# A helical minibinder on the surface of RimI

The binder covers a patch of *Pseudomonas* RimI, the ribosomal protein S18 acetylase, where short stretches of helix, strand and loop meet. Hydrophobic side chains share this surface with acidic residues, arginines and exposed backbone groups. All structures and binding effects described here are computed, and none has been measured.

Target sequence: MRAPLLRIRPAFVTDLAAICRLAEQLAEQHHRQAPATFAAPSGGWRDQDYWAAQLEPDDGVMFVGEARGELVGFVTARLSDTRSISFLQPLVLCRIGTLVVAANHRRLGVGARLLEAVEAWARDNDVDELRLEVMEFNEDAQAFYARQDFQGQSRILAKALR

Starting binder sequence: GFQNLSKEEQKEVKETIKNFKRIRRILYEEYIKAASNGSQEELAKRIWAIMKAVEKLYLDFLEAVEAA

Here is the predicted structure of the unmutated complex.
Amino acid sequence: MRAPLLRIRPAFVTDLAAICRLAEQLAEQHHRQAPATFAAPSGGWRDQDYWAAQLEPDDGVMFVGEARGELVGFVTARLSDTRSISFLQPLVLCRIGTLVVAANHRRLGVGARLLEAVEAWARDNDVDELRLEVMEFNEDAQAFYARQDFQGQSRILAKALR
Amino acid sequence: GFQNLSKEEQKEVKETIKNFKRIRRILYEEYIKAASNGSQEELAKRIWAIMKAVEKLYLDFLEAVEAA
């Protein structure tokens, strides 16, 4: 069997520089599309500290996609639940925080493979439901998640006062 | 895979993963301290090599769990 072109594995602290570079691509896109909400990427130690902290929680996971020794995507997810909220059904949730695929590796199935890893991890942790948020301007991500069987559940509405 | 393991084995796997995360955190904190101090460059290099070795052991462990 030939070695797989794309490998999905847990993120390591030795990946942080590459994770930051991938995250800058996403941050720049969001800044261009919604500058009132998303600051321009700063590209510094503060970003690296942020992503390092995502590796620490026991109730969280980060996976990377690696092709020929290069990181081509990553995903973050965290567990939560509704059991502390008396008017909600008691569910264990997995919330996907960030999913990034390198611009030059689109259409290789990286996003689907990363989601598959999160789903497997969630099942191992007795999760009832995956959830995520996607910006209204991001039609490509919305179409991708629809193909992955995500359905709209609620809407977050915003009204500027300044 | 993990789901094929007994309940006791599943508990051991989860605890092992927690231990890897704890070790990873400790090594990263020590790496940052050494890397921020120019006079400790050799120490930082040694810690980085240890982090890479621990990461390999973790991947090998996860492959063994998947093969179960």

The binder's first helix runs past target V13, L16 and the stretch from A52 to G60. Its second helix covers target R9, P10, F12 and T14, while its N-terminal loop reaches target D124. Each mutant is made from, and compared with, the best design so far, called the reference.

## 1. K18→R

Binder K18, in the first helix, rests against target D58. Arginine is predicted to be tolerated, and the reference stays. It makes the same contact, suggesting that either long cation suits this acidic neighbour.

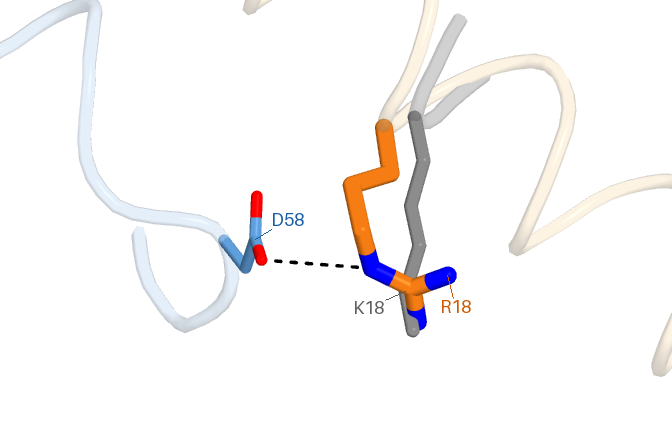
K18→R beside target D58, with the old side chain gray, the new one orange and target residues blue. The close-ups each come from a single predicted structure, whose polar contacts are dashed; some don't hold up in repeat predictions, and the text doesn't count them.

## 2. R24→W

Binder R24, in the first helix, hydrogen-bonds to the backbone of target A11 and L55 and touches target V13 and L55. The tryptophan mutant is a poorer predicted binder and is dropped. It has no reliable placement, perhaps because a broad, rigid ring fits badly so near the target backbone.

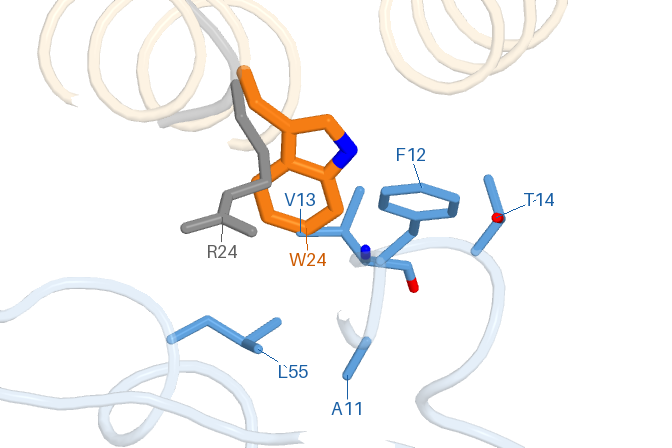
R24→W, overlaid on the earlier pose, with target A11, F12, V13, T14 and L55.

## 3. K14→R, M51→Y, E55→Y, L59→D

Binder K14, in the first helix, grazes target D124 and N125. In the second helix, M51 meets target V13 and T14, L59 meets target R9 and F12, and E55 lies against target F12 and T14, hydrogen-bonding to the threonine's side chain and backbone.

Together the substitutions are predicted to be damaging, and none is kept. No dependable complex emerges. Crowding by the tyrosines and the loss of a hydrophobic leucine are plausible causes that cannot be separated.

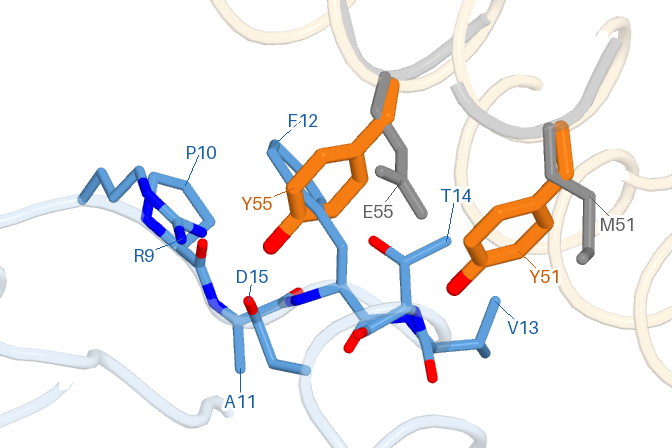
E55→Y and M51→Y, overlaid on the earlier pose, with target residues R9 through D15.

## 4. E66→A

Binder E66, late in the second helix, has no lasting contact with the target. Alanine leaves predicted binding about the same and is not adopted. The position may matter little, although the mutant's placement on the target is uncertain.

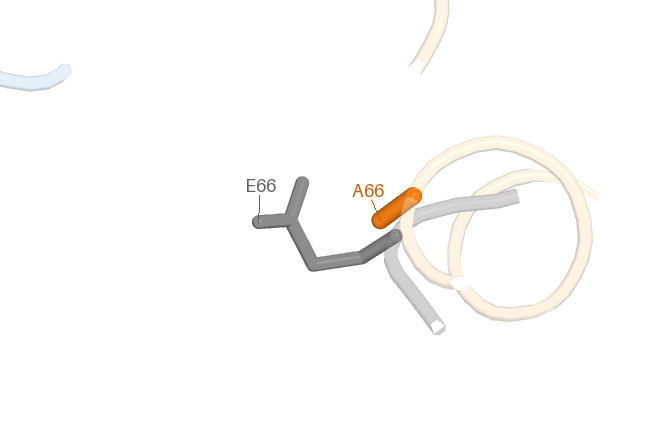
E66→A, with no target residue near enough to draw.

## 5. K18→L, R24→L, K52→R, E55→D

Binder K18 touches target D58, R24 bonds to the target backbone, and K52 and E55 both meet target T14. By the model, this mutant is less likely to bind, so the reference stands. Its contacts cannot be trusted. Leucine side chains offer no hydrogen bonds and aspartate may fall short of target T14, but no single substitution can be blamed.

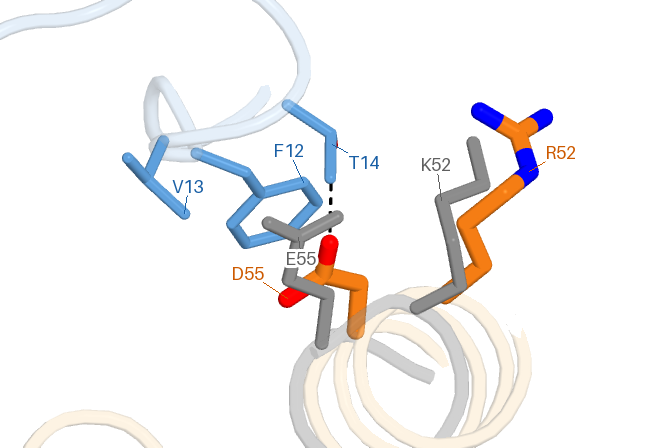
E55→D and K52→R with target F12, V13 and T14.

## 6. E55→L

Binder E55, which touches target F12 and hydrogen-bonds to target T14, now changes alone. Leucine is predicted to be damaging and is discarded. The model finds no clear binding arrangement. Since leucine can supply packing but cannot accept hydrogen bonds, the carboxylate is probably what counts here.

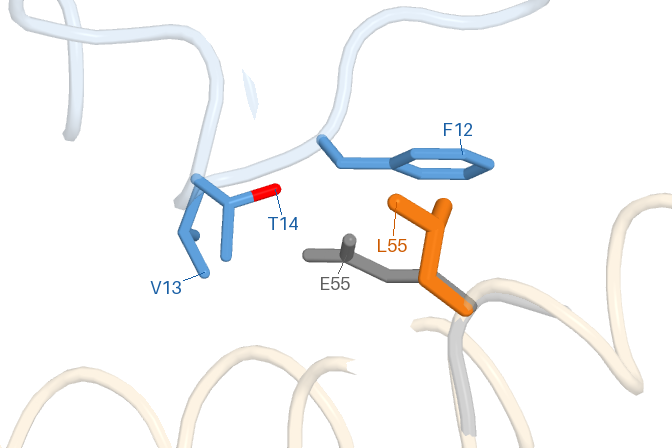
E55→L, overlaid on the earlier pose, with target F12, V13 and T14.

## 7. R24→Q

Binder R24 reaches the backbone of target A11 and L55 while leaning on target V13. With glutamine there, the design is a far better predicted binder and becomes the reference.

Q24 still touches target V13 and now hydrogen-bonds to that residue's backbone, giving up the arginine's other partners. A compact, neutral amide may satisfy the backbone without the cost of burying a charge or accommodating a large ring. A longer list of contacts need not mean a better fit.

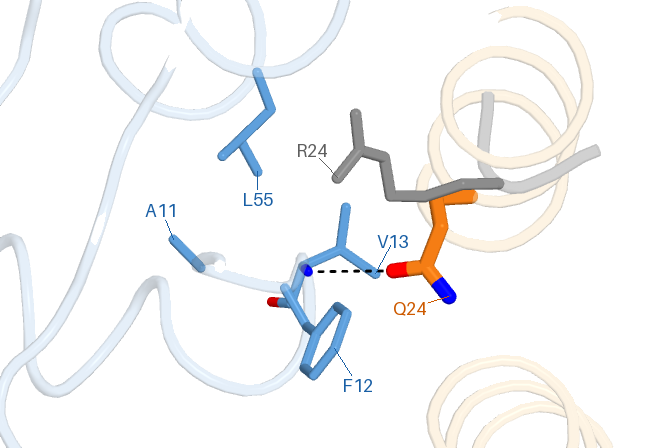
R24→Q with target A11, F12, V13 and L55.

## 8. A53→S

Binder A53 lies in the second helix without a regular target partner. Serine is tolerated in the prediction but is not kept. It also stays clear of the target, which probably explains the lack of effect.

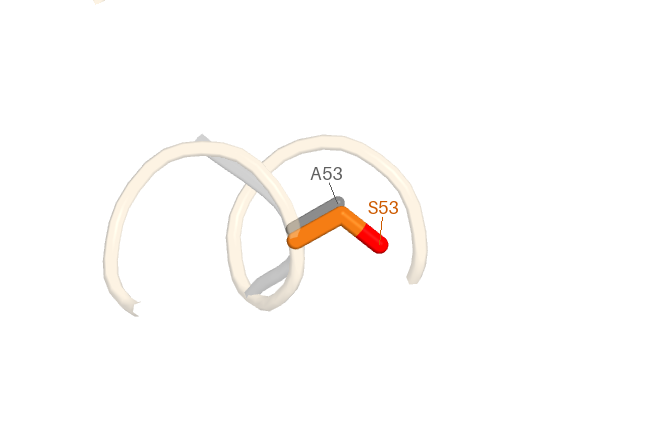
A53→S, with no target residue close enough to show.

## 9. Q3→R, K18→R, Y28→W, I50→L

In the binder's N-terminal loop, Q3 hydrogen-bonds to target D124. In its first helix, K18 forms a salt bridge with target D58, and Y28 covers target V13, L16 and A52 while bonding to target Q48. Binder I50, in the second helix, has no steady partner. The combination is predicted to be advantageous, and all four substitutions enter the reference.

Binder R3 bonds to the backbone of target R123, touches target D124 and pairs with target D126. Binder W28 retains the hydrophobic contacts, lies against target Q48 and hydrogen-bonds to target D49. Binder R18 preserves the salt bridge, and L50 remains off the interface. The larger ring and the added cation near acidic residues are both plausible contributors, though neither is tested alone.

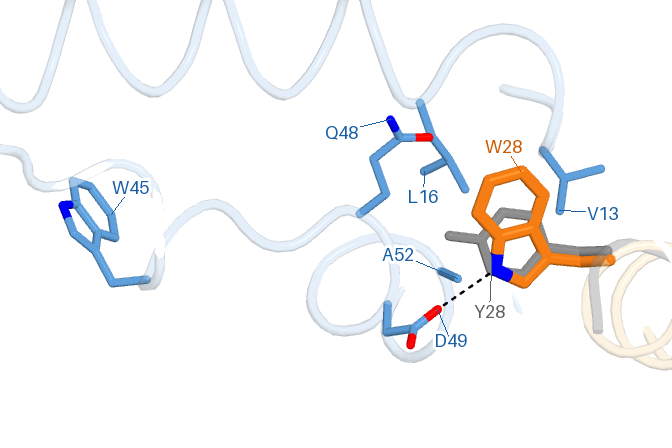
Y28→W with target V13, L16, W45, Q48, D49 and A52.

## 10. Q24→I, R25→I, W28→N, Y58→M

Binder Q24 touches target V13, R25 touches target A52 and E56, W28 spans the patch around target L16, and Y58 sits against target F12. The mutant is much less likely to bind, by the model, and is set aside. No convincing pose remains. Removing two aromatic rings along with two polar groups probably strips too much from both helices.

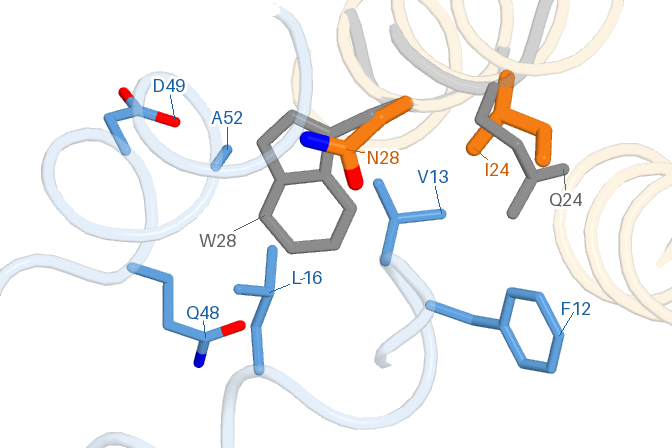
W28→N and Q24→I, overlaid on the earlier pose, with target F12, V13, L16, Q48, D49 and A52.

## 11. I17→T

Binder I17, in the first helix, makes no sustained contact with the target. Threonine gives a better predicted binder and is carried forward.

T17 has no regular target partner either. Elsewhere, binder F20 gains contact with target F12, while binder K21 loses target E56 and binder M51 loses target V13. A small shift in how the helices sit is possible, but the contacts do not clearly explain the gain.

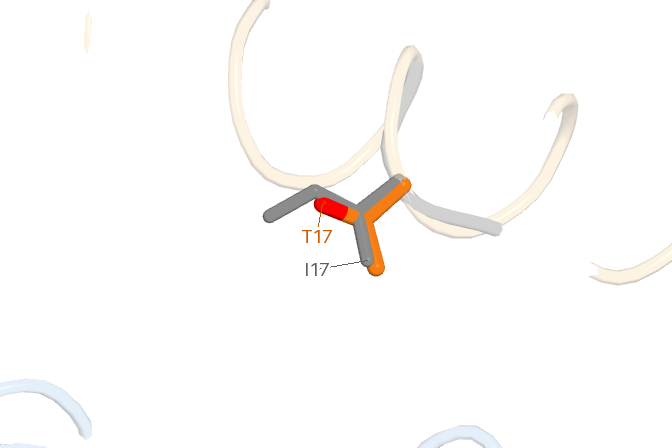
I17→T, with no target residue within drawing range.

## 12. S39→G

Binder S39 lies in the loop between the helices and does not engage the target. Glycine is predicted to be neutral, so serine stays. The new residue adds no contact, and any extra loop flexibility appears unimportant.

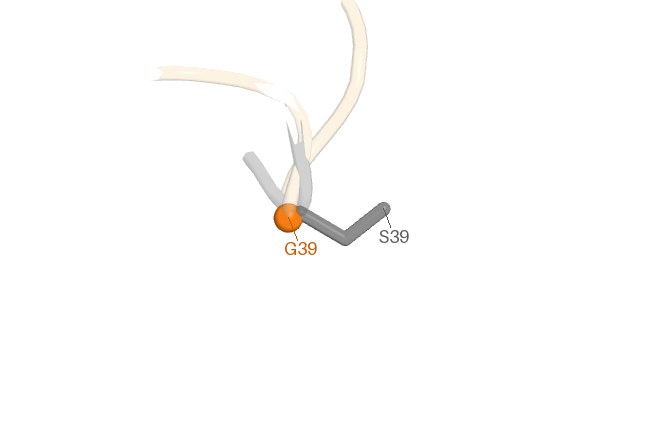
S39→G, with no target residue near enough to appear.

## 13. M51→Q

Binder M51 rests on target T14. The glutamine mutant is about as likely to bind, by the model, and is not retained. Q51 touches target V13 and T14, but binder R3 loses its bond to target R123 and binder W28 loses contact with target A52. These changes may offset one another.

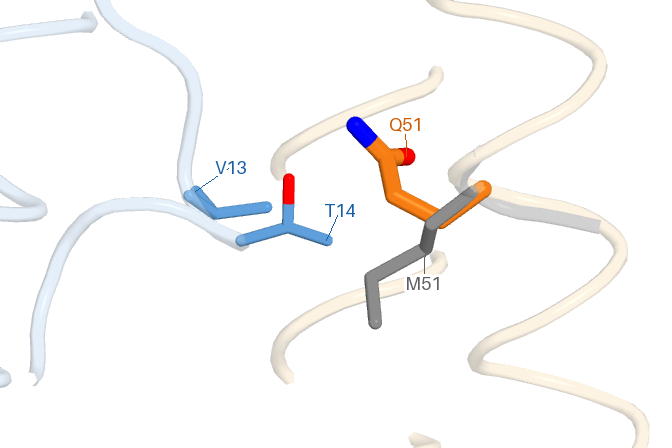
M51→Q with target V13 and T14.

## 14. S36→A

Binder S36, near the end of the first helix, has no persistent target contact. Alanine is predicted to be tolerated, leaving the reference unchanged. It gains no partner, and a lost contact between binder L59 and target R9 seems to cost little.

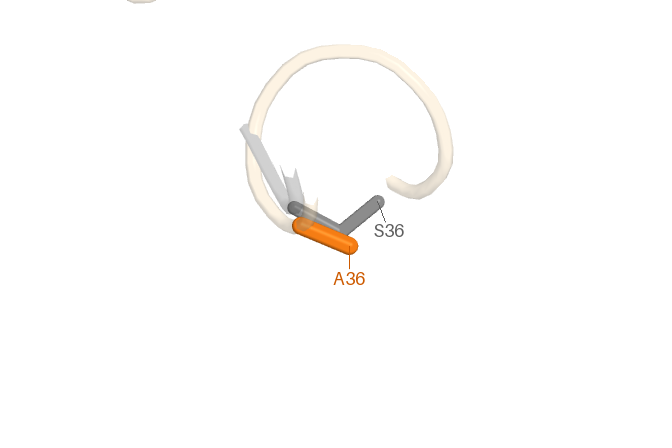
S36→A, with no target residue close enough to draw.

## 15. R3→L, R18→K, E55→R, L59→V

Binder R3 bonds to the backbone of target R123, R18 touches target D58, E55 bonds to target T14, and L59 lies on target R9 and F12. The set is predicted to be severely damaging and is rejected. The binder cannot be placed reliably. Reversing the charge at binder position 55 is a reasonable suspect, given E55→L, but the other substitutions may contribute.

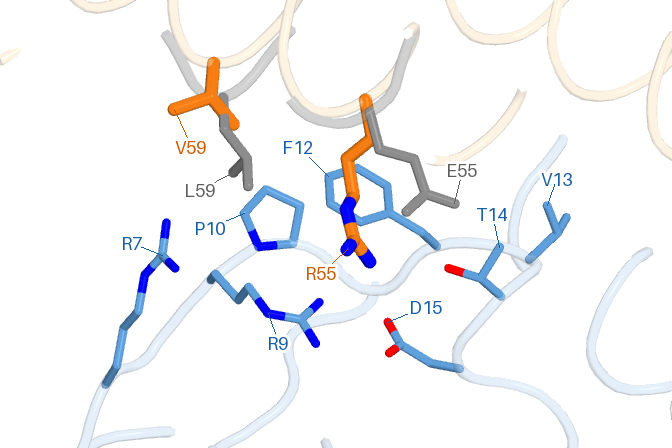
E55→R and L59→V, overlaid on the earlier pose, with target residues including R7, R9, F12 and T14.

## 16. F2→N, K21→F, M51→T, E55→V

Binder F2 touches target D124, and K21, in the first helix, hydrogen-bonds to the backbone of target P57 and G60. Binder M51 and E55 meet target T14. A far poorer predicted binder results, and the reference holds.

Binder N2 loses its partner, F21 lies against target L55 and P57, T51 only brushes target V13 and T14, and V55 touches target F12 and T14. Binder R3, R18 and R25 also lose contacts, although W28 gains a hydrogen bond to target D49 and E63 a salt bridge to target R7. Nonpolar contact probably fails to replace the hydrogen bonds of binder K21 and E55, though the causes are entangled.

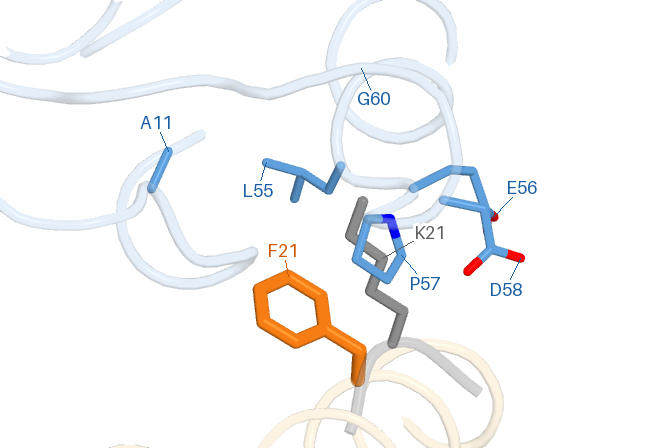
K21→F with target A11, L55, E56, P57, D58 and G60.

## 17. F2→V, Q24→L, R25→Y, L59→I

Binder F2 meets target D124, Q24 bonds to the backbone of target V13, R25 forms a salt bridge with target E56, and L59 touches target R9 and F12. By the model, binding becomes much less likely, and nothing is carried forward.

Every new binder residue still finds a partner: V2 at target D124, L24 at target F12, Y25 at target A52 and E56, and I59 at target P10 and F12. Binder E55 even gains a bond to the backbone of target T14. However, the bond to target V13, the salt bridge and the contact of binder F20 with target F12 all disappear, which together may explain the decline.

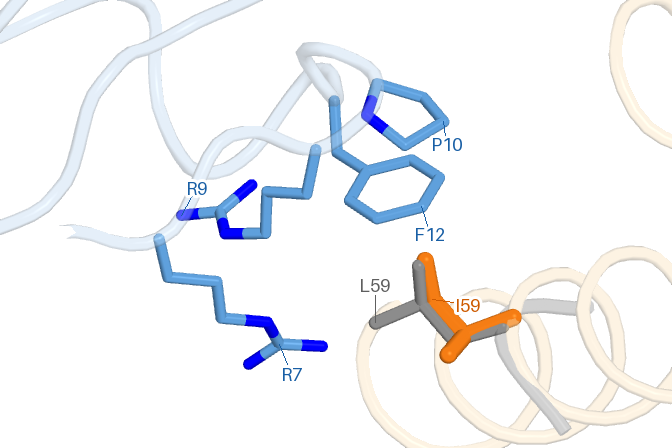
L59→I with target R7, R9, P10 and F12.

## 18. R25→P, W48→L, E55→D, Y58→V

Binder R25 pairs with target E56, W48 and E55 meet target T14, and Y58 touches target F12. These substitutions are predicted to be highly damaging and are abandoned. No credible complex is found. Proline may disrupt the first helix, while the smaller side chains may loosen the second helix's hold on the target.

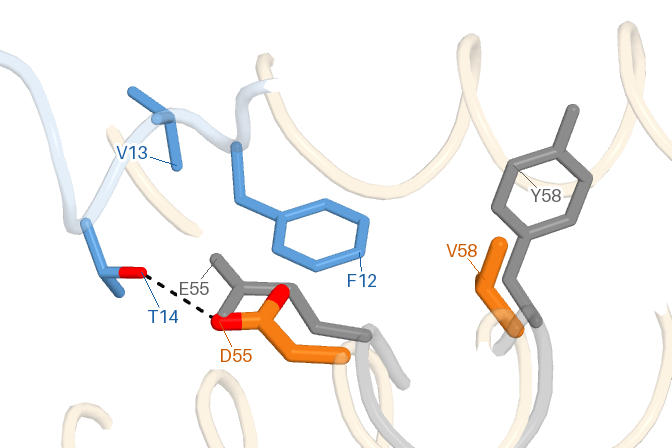
E55→D and Y58→V with target F12, V13 and T14.

## 19. L59→K

Binder L59 sits against target R9 and F12. Lysine makes a poorer predicted binder, so leucine stays. K59 still touches target F12 but brings its positive charge close to target R7, making repulsion a likely cause. Binder K21 and R25 gain contacts while F20, Q24 and E55 lose some around target F12, V13 and T14, suggesting that the binder shifts.

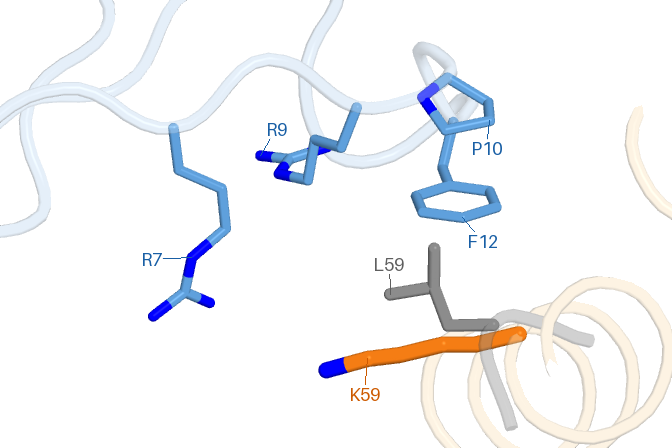
L59→K with target R7, R9, P10 and F12.

## The resulting design

The best design is mutant 11, a far better predicted binder than the start, with a confidently modelled interface. It carries Q3→R, I17→T, K18→R, R24→Q, Y28→W and I50→L.

Final binder sequence: GFRNLSKEEQKEVKETTRNFKRIQRILWEEYIKAASNGSQEELAKRIWALMKAVEKLYLDFLEAVEAA

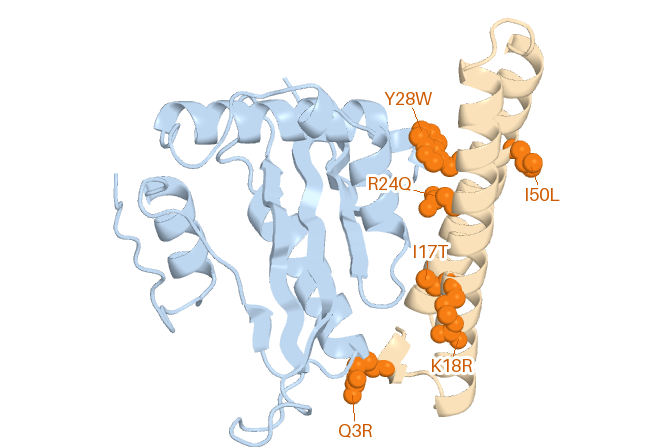
The whole final complex, with the target pale blue, the binder pale orange and side chains that differ from the start shown as orange spheres.

## What this surface asks of a binder

The predictions favor a binder that surrounds target F12, V13 and T14 with nonpolar contact and well-placed hydrogen bonds. The clearest preferences, each supported by single substitutions, are glutamine at binder position 24 for the backbone of target V13, glutamate at 55 for target T14, and leucine over lysine at 59 beside target F12. Threonine at binder position 17 also helps, apparently indirectly.

Binder F20, W28, W48 and Y58 supply aromatic packing, and L62 covers target P10. Around them, binder R3, R18, K21 and R25 offer cations to acidic side chains or exposed backbone. These roles rest mainly on modelled contacts and combined substitutions, so their individual weights are uncertain. Binder position 18 accepts lysine or arginine, 51 accepts methionine or glutamine, and the substitutions tried at 36, 39, 53 and 66 make little difference.

The predictions disfavor tryptophan or arginine at binder position 24, a positive charge at 59 near target R7, and replacing the hydrogen-bonding side chains at 24 and 55 with purely hydrophobic ones.